# Mutating an antibody Fv against aconitate hydratase 2

The target was aconitate hydratase 2 from Gammaproteobacteria.

Target sequence: MLADYKQHSAERAEKGIPPKPLTAEQVAQLVKLLQSAVPEEGDLLLQLLTHHVPSGVDDAAKIKAEFLDHIAQQKADSPLITREEAVRLLGTMQGDITYSH

Starting Fv, with heavy (HC) and light (LC) chains each numbered sequentially: VH: EVQLQESGPSLVKPSQTLSLTCSVTGDSVKSGSWSWIRKFPGNKLEYMGYISFSGRTRYHPSLKSRISITRDTSKNQHYLQLSSVTTEDTATYYCANFPLDYWGEGTLVTVSA VL: DIVLTQSPATLSVTPGDSVSLSCRASQSVLDFIHWYQQKSHESPRLLIKYTNERMSGIPSRFSGSGSGTDFTLSINSVETEDFGMYFCQQTYFYPKTFGGGTKLEIK

The two are predicted to dock like this:
């Protein structure tokens, strides 16, 4: 996932356009990487989770929100994301005019 | 190639602290995350906890008051301490990396009076 | 804690038989199920991660399937070296938990 994303991001940057938002499959893979993270890629993984997931009712946003909620409730764990950070990130998703119904 | 080896006492008396060392070769303890797992008589496995590359620890809730996982990056080792042991802590103890694709050989620890 | 129930507890087979080992979770663990083999006097060996991703060096007769709460390890044409204990593990929820194991033994 990361190597392909880096290449995609570099190709789009040459054209002066942002990388595409992550798909639901990519976010599911990102969750696996966040639970097994290595130190040299940790900052990139957090950046992707924070800034590159579609907002709203997209399935990608649902996967992100469920994972963060599980960390915030201390039901899941990541070596990269504390409970306090998960709560903060969930708060920013609510501020992005998210509709969950 | 990553190799892990447990060392420590094979017999511990009740109420004492169980202390085990995991020696790591082929990788740096500082750059990895490291786990302890135990296997009870009767083949029940328990994930005890880990220490991450940033030094953060997470422990099984049932062990939280008695367990400590630490590391010494200069010796390339990580450690398990389990206080106030009882005979119910008799098990084979394994160290492993996180996410458990490399395991030590395991060491049997018996808690007996 | 997530409870993983493995069945059967013991499976007696003849080499050449094909078998399925079950792992059922007390709630959905997505695809975060991993399978380990442990032979007598050996450390556990990771066979399959994330339900169906076979580890390098693991024979193709091993495969995994399932999702959510119901998972299966399949062994096509069991070989004599396959006898031992098999454990499933979930890693999505804290704490990480193992199943009680299935003993695969010669009939």
């Amino acid at each position: 996932m990361l190597a392909d994303y880096k290449q995609h991001s570099a190709e789009r940057a040459e054209k002066g356009i942002p990388p595409k938002p992550l798909t639901a499959e990519q976010v599911a893979q990102l969750v696996k990487l966040l639970q097994s993270a290595v130190p040299e890629e940790g900052d990139l993984l957090l950046q992707l989770l924070t800034h590159h997931v579609p907002s709203g009712v997209d399935d990608a946003a649902k996967i992100k929100a469920e994972f963060l909620d599980h960390i915030a409730q201390q039901k899941a764990d990541s070596p990269l994301i504390t409970r306090e950070e998960a709560v903060r990130l969930l708060g920013t998703m609510q501020g992005d005019i998210t509709y969950s119904h | 190639e990553v190799q892990l080896q447990e060392s420590g006492p094979s017999l511990v008396k009740p109420s004492q602290t169980l202390s085990l060392t995991c020696s790591v070769t082929g990788d740096s303890v500082k750059s990895g995350s490291w786990s302890w797992i135990r296997k009870f008589p009767g083949n029940k496995l328990e994930y005890m906890g880990y220490i991450s590359f940033s030094g953060r620890t997470r422990y099984h809730p049932s062990l939280k008051s008695r367990i400590s996982i630490t590391r010494d990056t200069s010796k390339n080792q990580h450690y398990l301490q389990l206080s106030s042991v009882t005979t119910e802590d008799t098990a084979t103890y394994y160290c492993a990396n996180f996410p458990l694709d490399y395991w030590g050989e395991g060491t049997l620890v018996t808690v007996s009076a | 804690d997530i409870v993983l129930t493995q069945s059967p507890a013991t499976l007696s087979v003849t080499p050449g038989d094909s078998v399925s080992l079950s792992c059922r979770a007390s709630q959905s663990v997505l695809d975060f199920i991993h399978w380990y083999q442990q032979k007598s006097h050996e450390s556990p060996r990771l066979l399959i991660k994330y339900t169906n991703e076979r580890m390098s060096g693991i024979p193709s007769r091993f495969s995994g399937s399932g999702s959510g709460t119901d998972f299966t390890l399949s062994i096509n044409s069991v070989e004599t070296e396959d006898f031992g204990m098999y454990f499933c593990q979930q890693t999505y929820f804290y704490p990480k938990t193992f199943g009680g194991g299935t003993k695969l033994e010669i009939k």

All structures and binding outcomes here came from a prediction model, and none was measured.

## Aromatic residues across the interface

LC F32L was expected to weaken binding sharply relative to the starting design. In CDR-L1, Phe32 had rested against target Lys32, whereas leucine only grazed Lys32 and Gln35. HC Arg56 also lost its hydrogen bond to the backbone of target Ser78. A broad ring probably covered lysine's long hydrocarbon stem better than a branched side chain could.

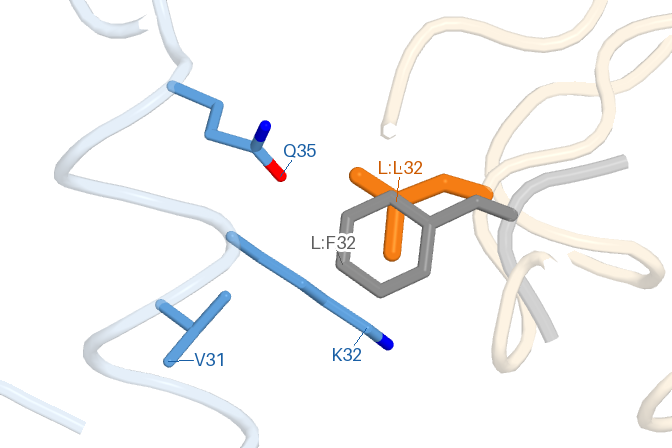
LC F32L beside target Val31, Lys32 and Gln35, with the old side chain gray, the new one orange and target residues blue. The close-ups each come from a single predicted structure, whose polar contacts are dashed; the text follows the consensus of the predictions, so the two can differ.

With HC F53V, HC F98V and LC Y94N together, predicted affinity fell steeply. Phe53 in CDR-H2 had covered target Pro39 and Leu80, and Phe98 in CDR-H3 had covered Ser36 and Pro79; the valines reached only Ala37. Asn94 in CDR-L3 kept the backbone hydrogen bond to target Lys75 and traded contact with Ala76 for a hydrogen bond to Asp77. Lost nonpolar surface was a plausible cause, but no single mutation could be blamed.

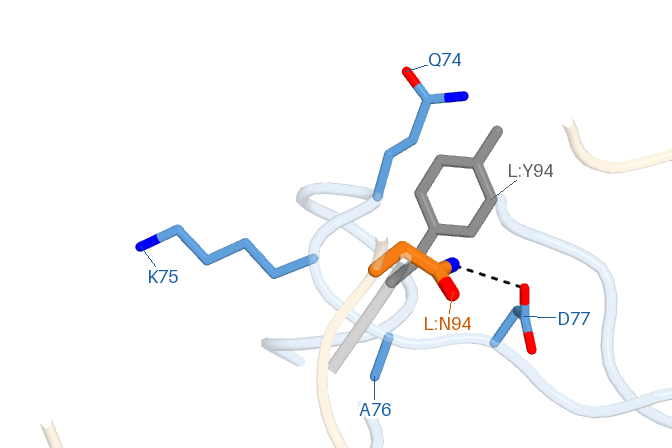
LC Y94N beside target Gln74, Lys75, Ala76 and Asp77.

Following LC Y50Q, the Fv was predicted to bind far less tightly. Tyr50 in CDR-L2 had been a second ring against target Lys32. The glutamine mutant could not be placed reliably on the target, so its contacts were unknown. Presumably a flexible amide was a poor substitute for that flat surface.

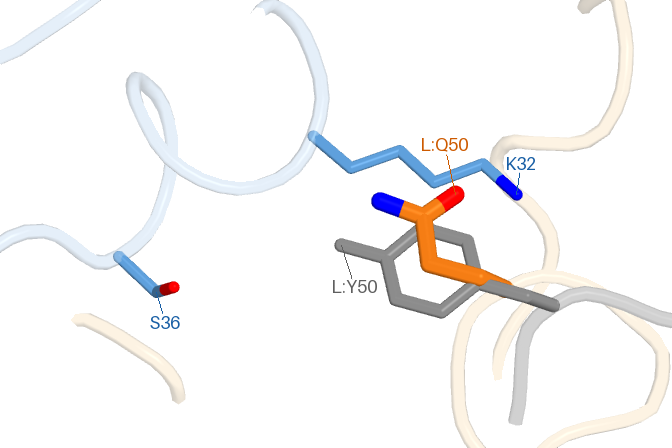
LC Y50Q beside target Lys32 and Ser36.

## CDR-L3 around target His70 and Lys75

Given LC Y92M, the model expected greatly diminished binding. Tyr92 had lain against target Phe67 and His70, hydrogen bonding to His70 and, through its backbone, to Gln35. No trustworthy complex emerged with methionine, which has neither the ring nor the hydroxyl, and either might have mattered.

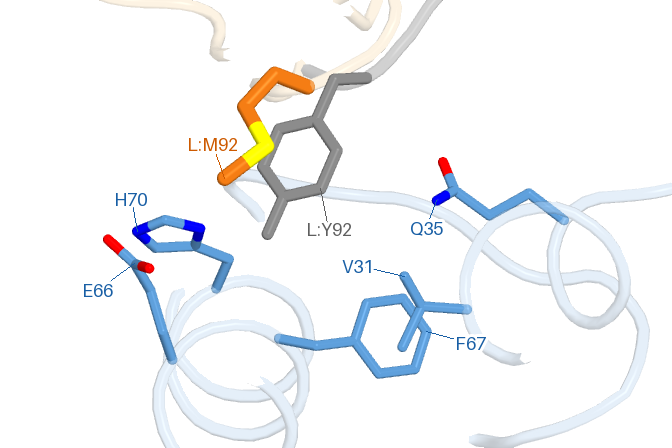
LC Y92M beside target Val31, Gln35, Glu66, Phe67 and His70.

The LC F93L mutant's predicted affinity was much lower than that of the running best. Leucine still touched target His70 and Lys75, as phenylalanine had, and a few contacts appeared elsewhere, but neighboring LC Tyr92 lost its hydrogen bond to His70. The contacts did not fully explain so large a drop, though a flat ring may have fitted better here.

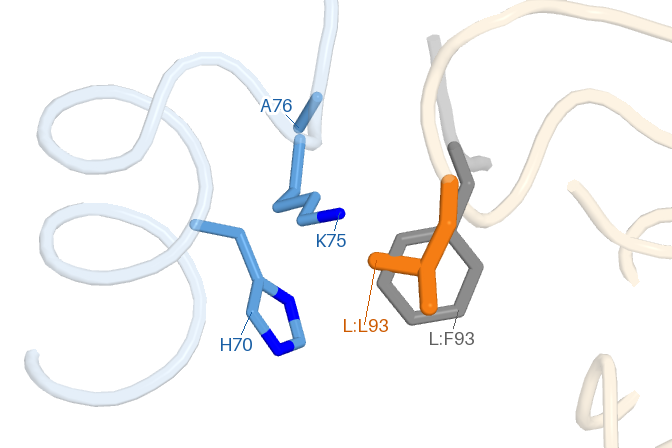
LC F93L beside target His70, Lys75 and Ala76.

LC Y94F was expected to leave binding about as it was. Phenylalanine gave up contact with target Ala76 but kept the backbone-to-backbone hydrogen bond with Lys75, while HC Arg56 and Arg58 gained bonds to the target backbone. The hydroxyl appeared dispensable, and the starting design remained the running best.

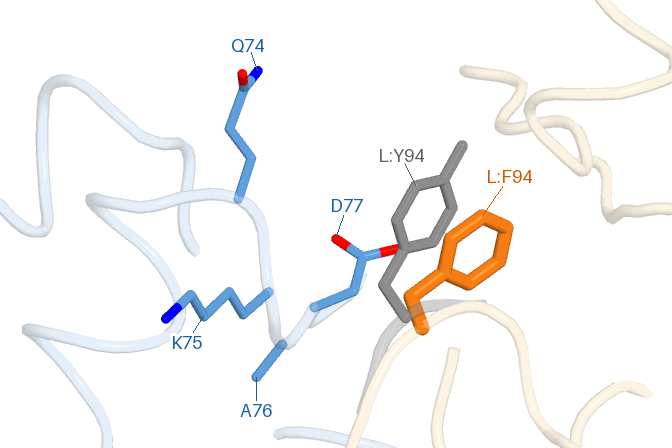
LC Y94F beside target Gln74, Lys75, Ala76 and Asp77.

## CDR-H3 beside target Ser36

With HC P99T, modelled affinity rose. Pro99 had made no consistent contact with the target, whereas threonine settled against Ser36, and LC Tyr94 picked up contact with target Asp77. The added contact may explain the gain, as may freeing the loop from proline's backbone constraint. This mutant became the running best.

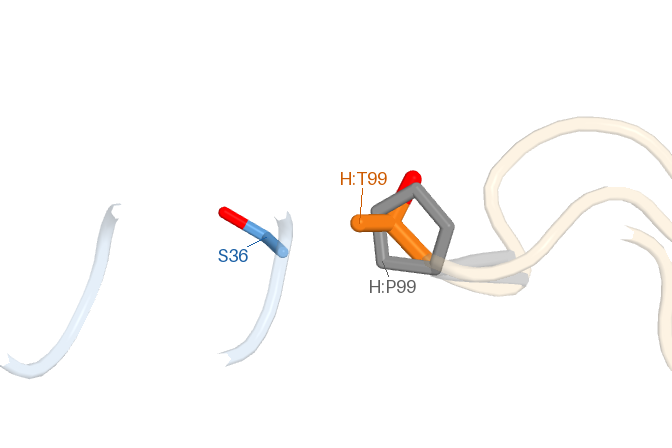
HC P99T beside target Ser36.

## The target surface from His70 to Pro79

Following LC F93V, the Fv was predicted to bind much less tightly than the running best. Valine hardly reached target His70 and Lys75, both of which phenylalanine had covered. HC Arg56 also lost its salt bridge to target Asp77 and its bond to the Ser78 backbone, and LC Tyr92 lost its bond to Gln35. Valine was probably too short for this site.

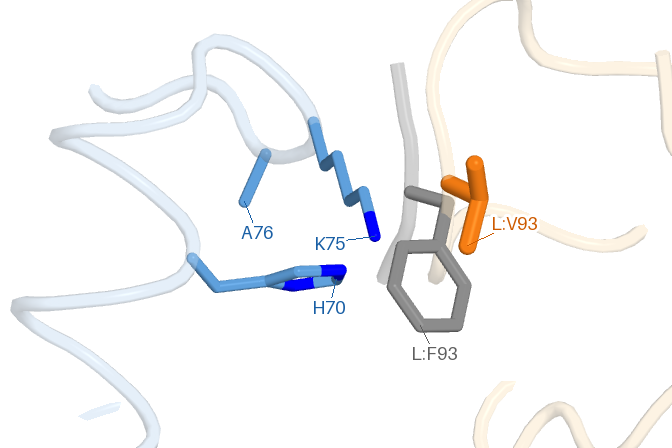
LC F93V beside target His70, Lys75 and Ala76.

Given HC S31I, HC Y50R and LC F93H, the model expected essentially unaltered binding. Ile31 in CDR-H1 only brushed target Pro39, as serine had. In CDR-H2, Arg50 replaced tyrosine's hydrogen bond to target Asp77 and contacts with Asp77 and Pro79 with a salt bridge to Asp77, while HC Arg56 lost its own. His93 kept both of phenylalanine's partners and added a hydrogen bond to target His70. That was consistent with a preference for a ring at LC 93, although gains and losses could have cancelled. None of these mutations was kept.

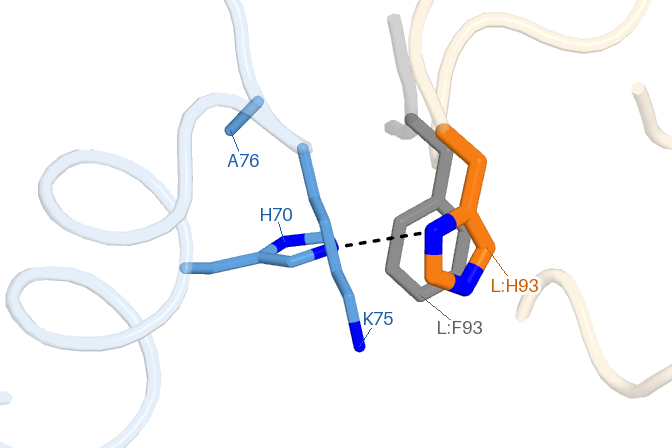
LC F93H beside target His70, Lys75 and Ala76.

The HC F98Y mutant's computed affinity was about the same as that of the running best. Tyrosine stayed against target Gln35 and Pro79, lost contact with Ser36 and added a hydrogen bond to Asp77. A bond to an exposed carboxylate has to compete with water, which may have limited its value. The running best kept Phe98.

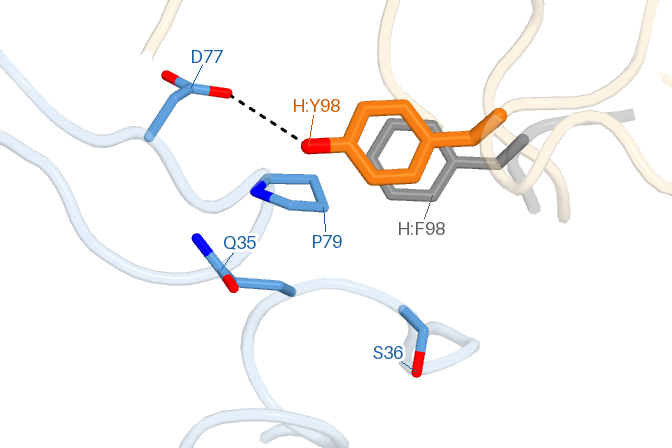
HC F98Y beside target Gln35, Ser36, Asp77 and Pro79.

HC S33N was expected to make little difference to binding. Ser33 in CDR-H1 had no steady partner, while the longer asparagine reached target Pro79, and LC Phe32 gained contact with target Gln35. These additions were apparently too modest to register, and the running best did not change.

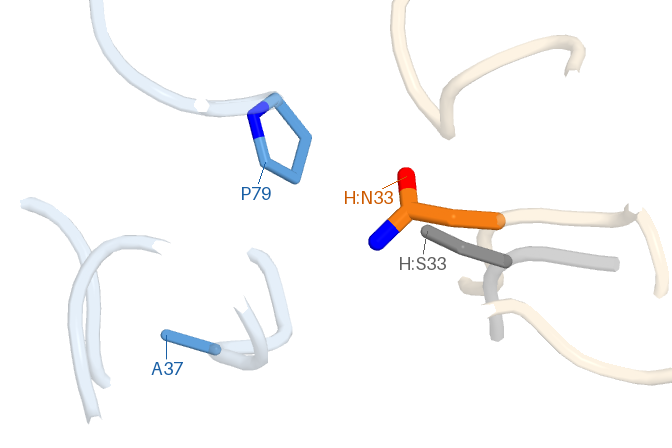
HC S33N beside target Ala37 and Pro79.

## Light-chain rings at the target's helices and loop

With LC F32W, predicted affinity rose. Where phenylalanine had lain against target Lys32, the larger indole spanned Val31, Lys32 and Gln35. Wider coverage of this helix seemed to outweigh losses elsewhere: LC Tyr92 let go of target Gln35 and Phe67, and HC Phe98 of Ser36. The new running best carried both HC P99T and LC F32W.

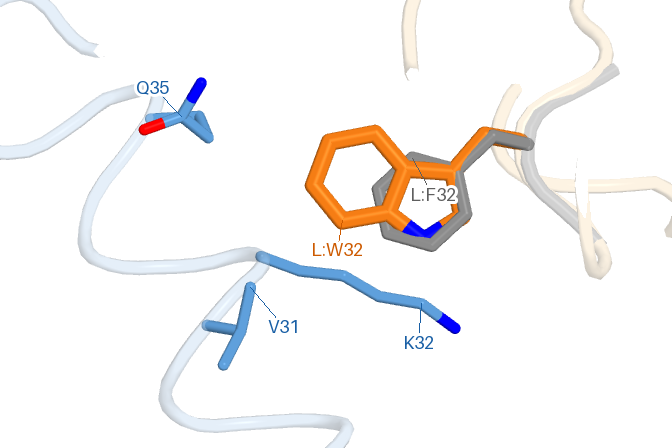
LC F32W beside target Val31, Lys32 and Gln35.

Following LC Y94W, the Fv was predicted to bind about as tightly as the running best. Tryptophan reproduced tyrosine's backbone bond with target Lys75 and its contacts with Ala76 and Asp77. The position seemed to accept different aromatics, perhaps because its hydrogen bond did not involve the side chain. Tyr94 stayed in place.

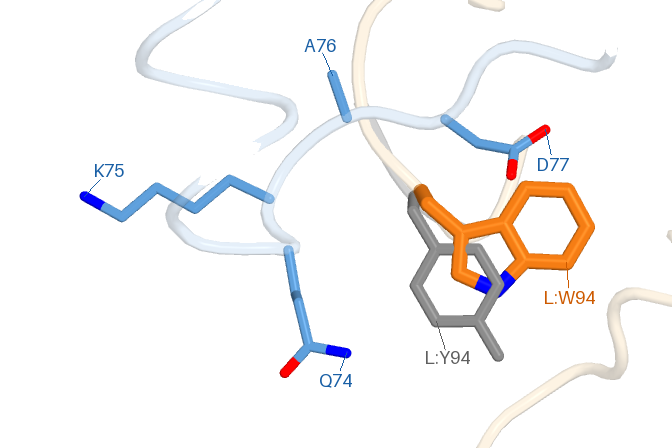
LC Y94W beside target Gln74, Lys75, Ala76 and Asp77.

Given LC W32Y, the model expected diminished binding. Tyrosine still lay against target Lys32 and hydrogen bonded to Gln35, but lacked tryptophan's close packing with Val31 and Gln35. LC Tyr92 also switched its hydrogen bond from target His70 to Glu66. Together with the leucine and phenylalanine results, this suggested that ring area counted for more here than an extra polar bond.

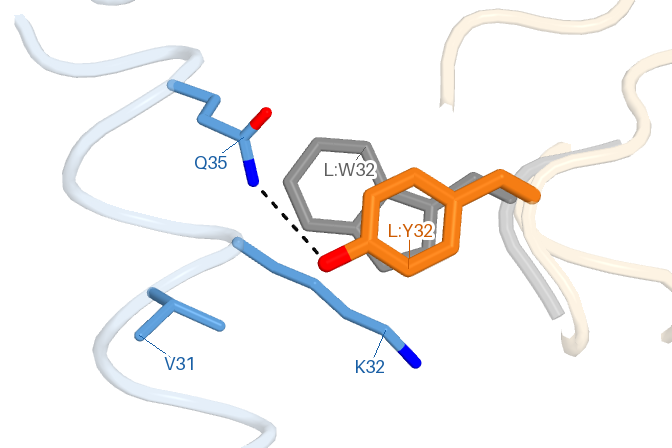
LC W32Y beside target Val31, Lys32 and Gln35.

## The contacts around target His70 and Asp77

The mutant combining HC Y50V, LC Y92W and LC F93M had far lower predicted affinity than the running best. HC Tyr50 had touched and hydrogen bonded to target Asp77, LC Tyr92 had done the same with His70, and LC Phe93 had covered His70 and Lys75. The model found no dependable binding arrangement for the replacements. Removing two hydroxyls and two rings at once may have been too much, but the individual effects could not be separated.

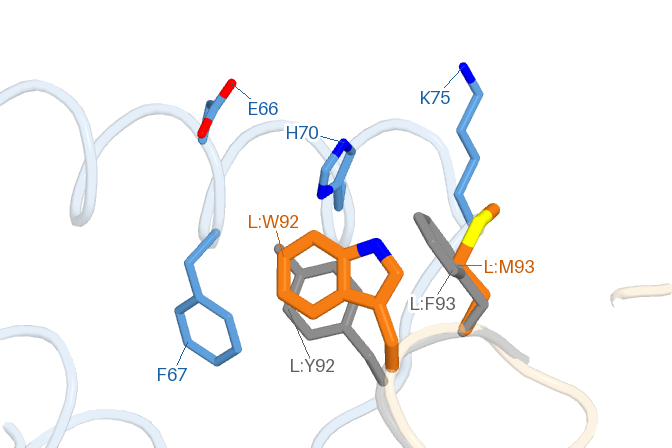
LC Y92W and F93M, laid onto the earlier design's pose, beside target Glu66, Phe67, His70 and Lys75.

HC S33N, HC F98Y and LC Y94W together were expected to improve binding. Asn33 sat against target Pro79, which serine had only skimmed. Tyr98 kept phenylalanine's contacts with Gln35 and Pro79 and added a hydrogen bond to Asp77, while Trp94 held on to Lys75 and Asp77 but left Ala76. HC Arg56 and Arg58 gained bonds to the backbone of target Pro79 and Gln74, respectively, although Arg56 lost its salt bridge to Asp77.

Each mutation had been neutral alone, the HC pair before LC Trp32 was present. Small gains around the same target loop may therefore have added up. All three were carried into the running best.

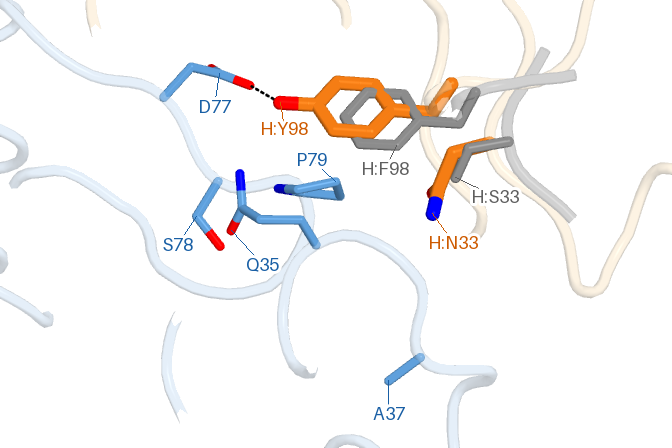
HC F98Y and S33N beside target Gln35, Ala37, Asp77, Ser78 and Pro79.

With LC F93L in this new background, modelled affinity fell. Leucine retained phenylalanine's contacts with target His70 and Lys75, and LC Thr91 and Tyr92 even gained hydrogen bonds to target Gln35 and Glu66, respectively. The contacts did not account for the loss, but it echoed the earlier leucine result, and Phe93 was retained.

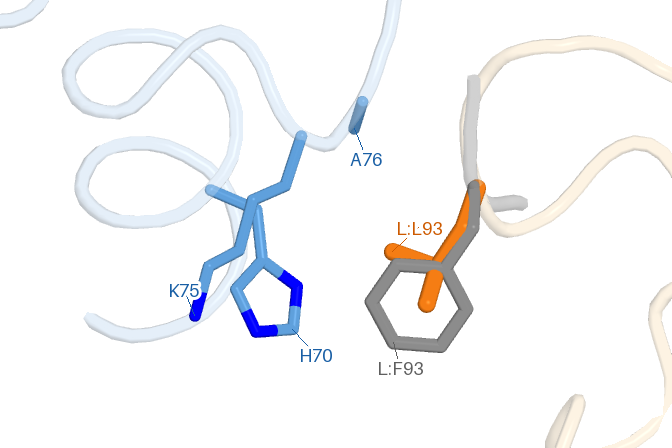
LC F93L beside target His70, Lys75 and Ala76.

## What this target wants from a binder

The best design overall carried HC S33N, F98Y and P99T with LC F32W and Y94W. It had a confidently modelled interface and was predicted to bind far better than the starting Fv.

Final sequences: VH: EVQLQESGPSLVKPSQTLSLTCSVTGDSVKSGNWSWIRKFPGNKLEYMGYISFSGRTRYHPSLKSRISITRDTSKNQHYLQLSSVTTEDTATYYCANYTLDYWGEGTLVTVSA VL: DIVLTQSPATLSVTPGDSVSLSCRASQSVLDWIHWYQQKSHESPRLLIKYTNERMSGIPSRFSGSGSGTDFTLSINSVETEDFGMYFCQQTYFWPKTFGGGTKLEIK

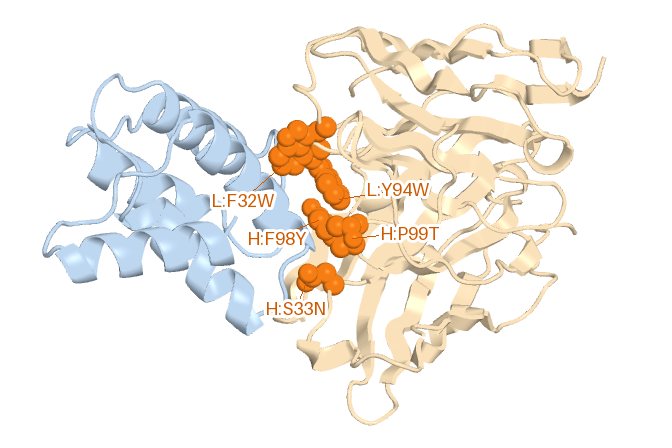
The whole final complex, with the target pale blue, the binder pale orange and side chains that differ from the start as orange spheres.

The predictions favored broad aromatic surfaces against the target's helices. Around target Lys32, that meant tryptophan at LC 32 and tyrosine at LC 50, with LC Asp31 supplying a salt bridge. At target His70, they favored tyrosine at LC 92 and a ring at LC 93, where phenylalanine was the best supported choice. Threonine was preferred over proline at HC 99, beside target Ser36.

On the target loop from Gln74 to Leu80, the favored design surrounded Asp77 with hydrogen bond donors and positive charge from HC Tyr50, Tyr98 and Arg58, while HC Arg56 and Arg58 bonded to the backbone. HC Asn33 met target Pro79, and HC Phe53 covered Pro39 and Leu80. LC 94 tolerated phenylalanine, tyrosine or tryptophan, each preserving the backbone bond to target Lys75.

Above all, the predictions argued against replacing the rings at LC 32, 50, 92 and 93 with aliphatic or flexible side chains. They also gave little reward for an extra hydrogen bond alone, especially one that came at the cost of aromatic coverage.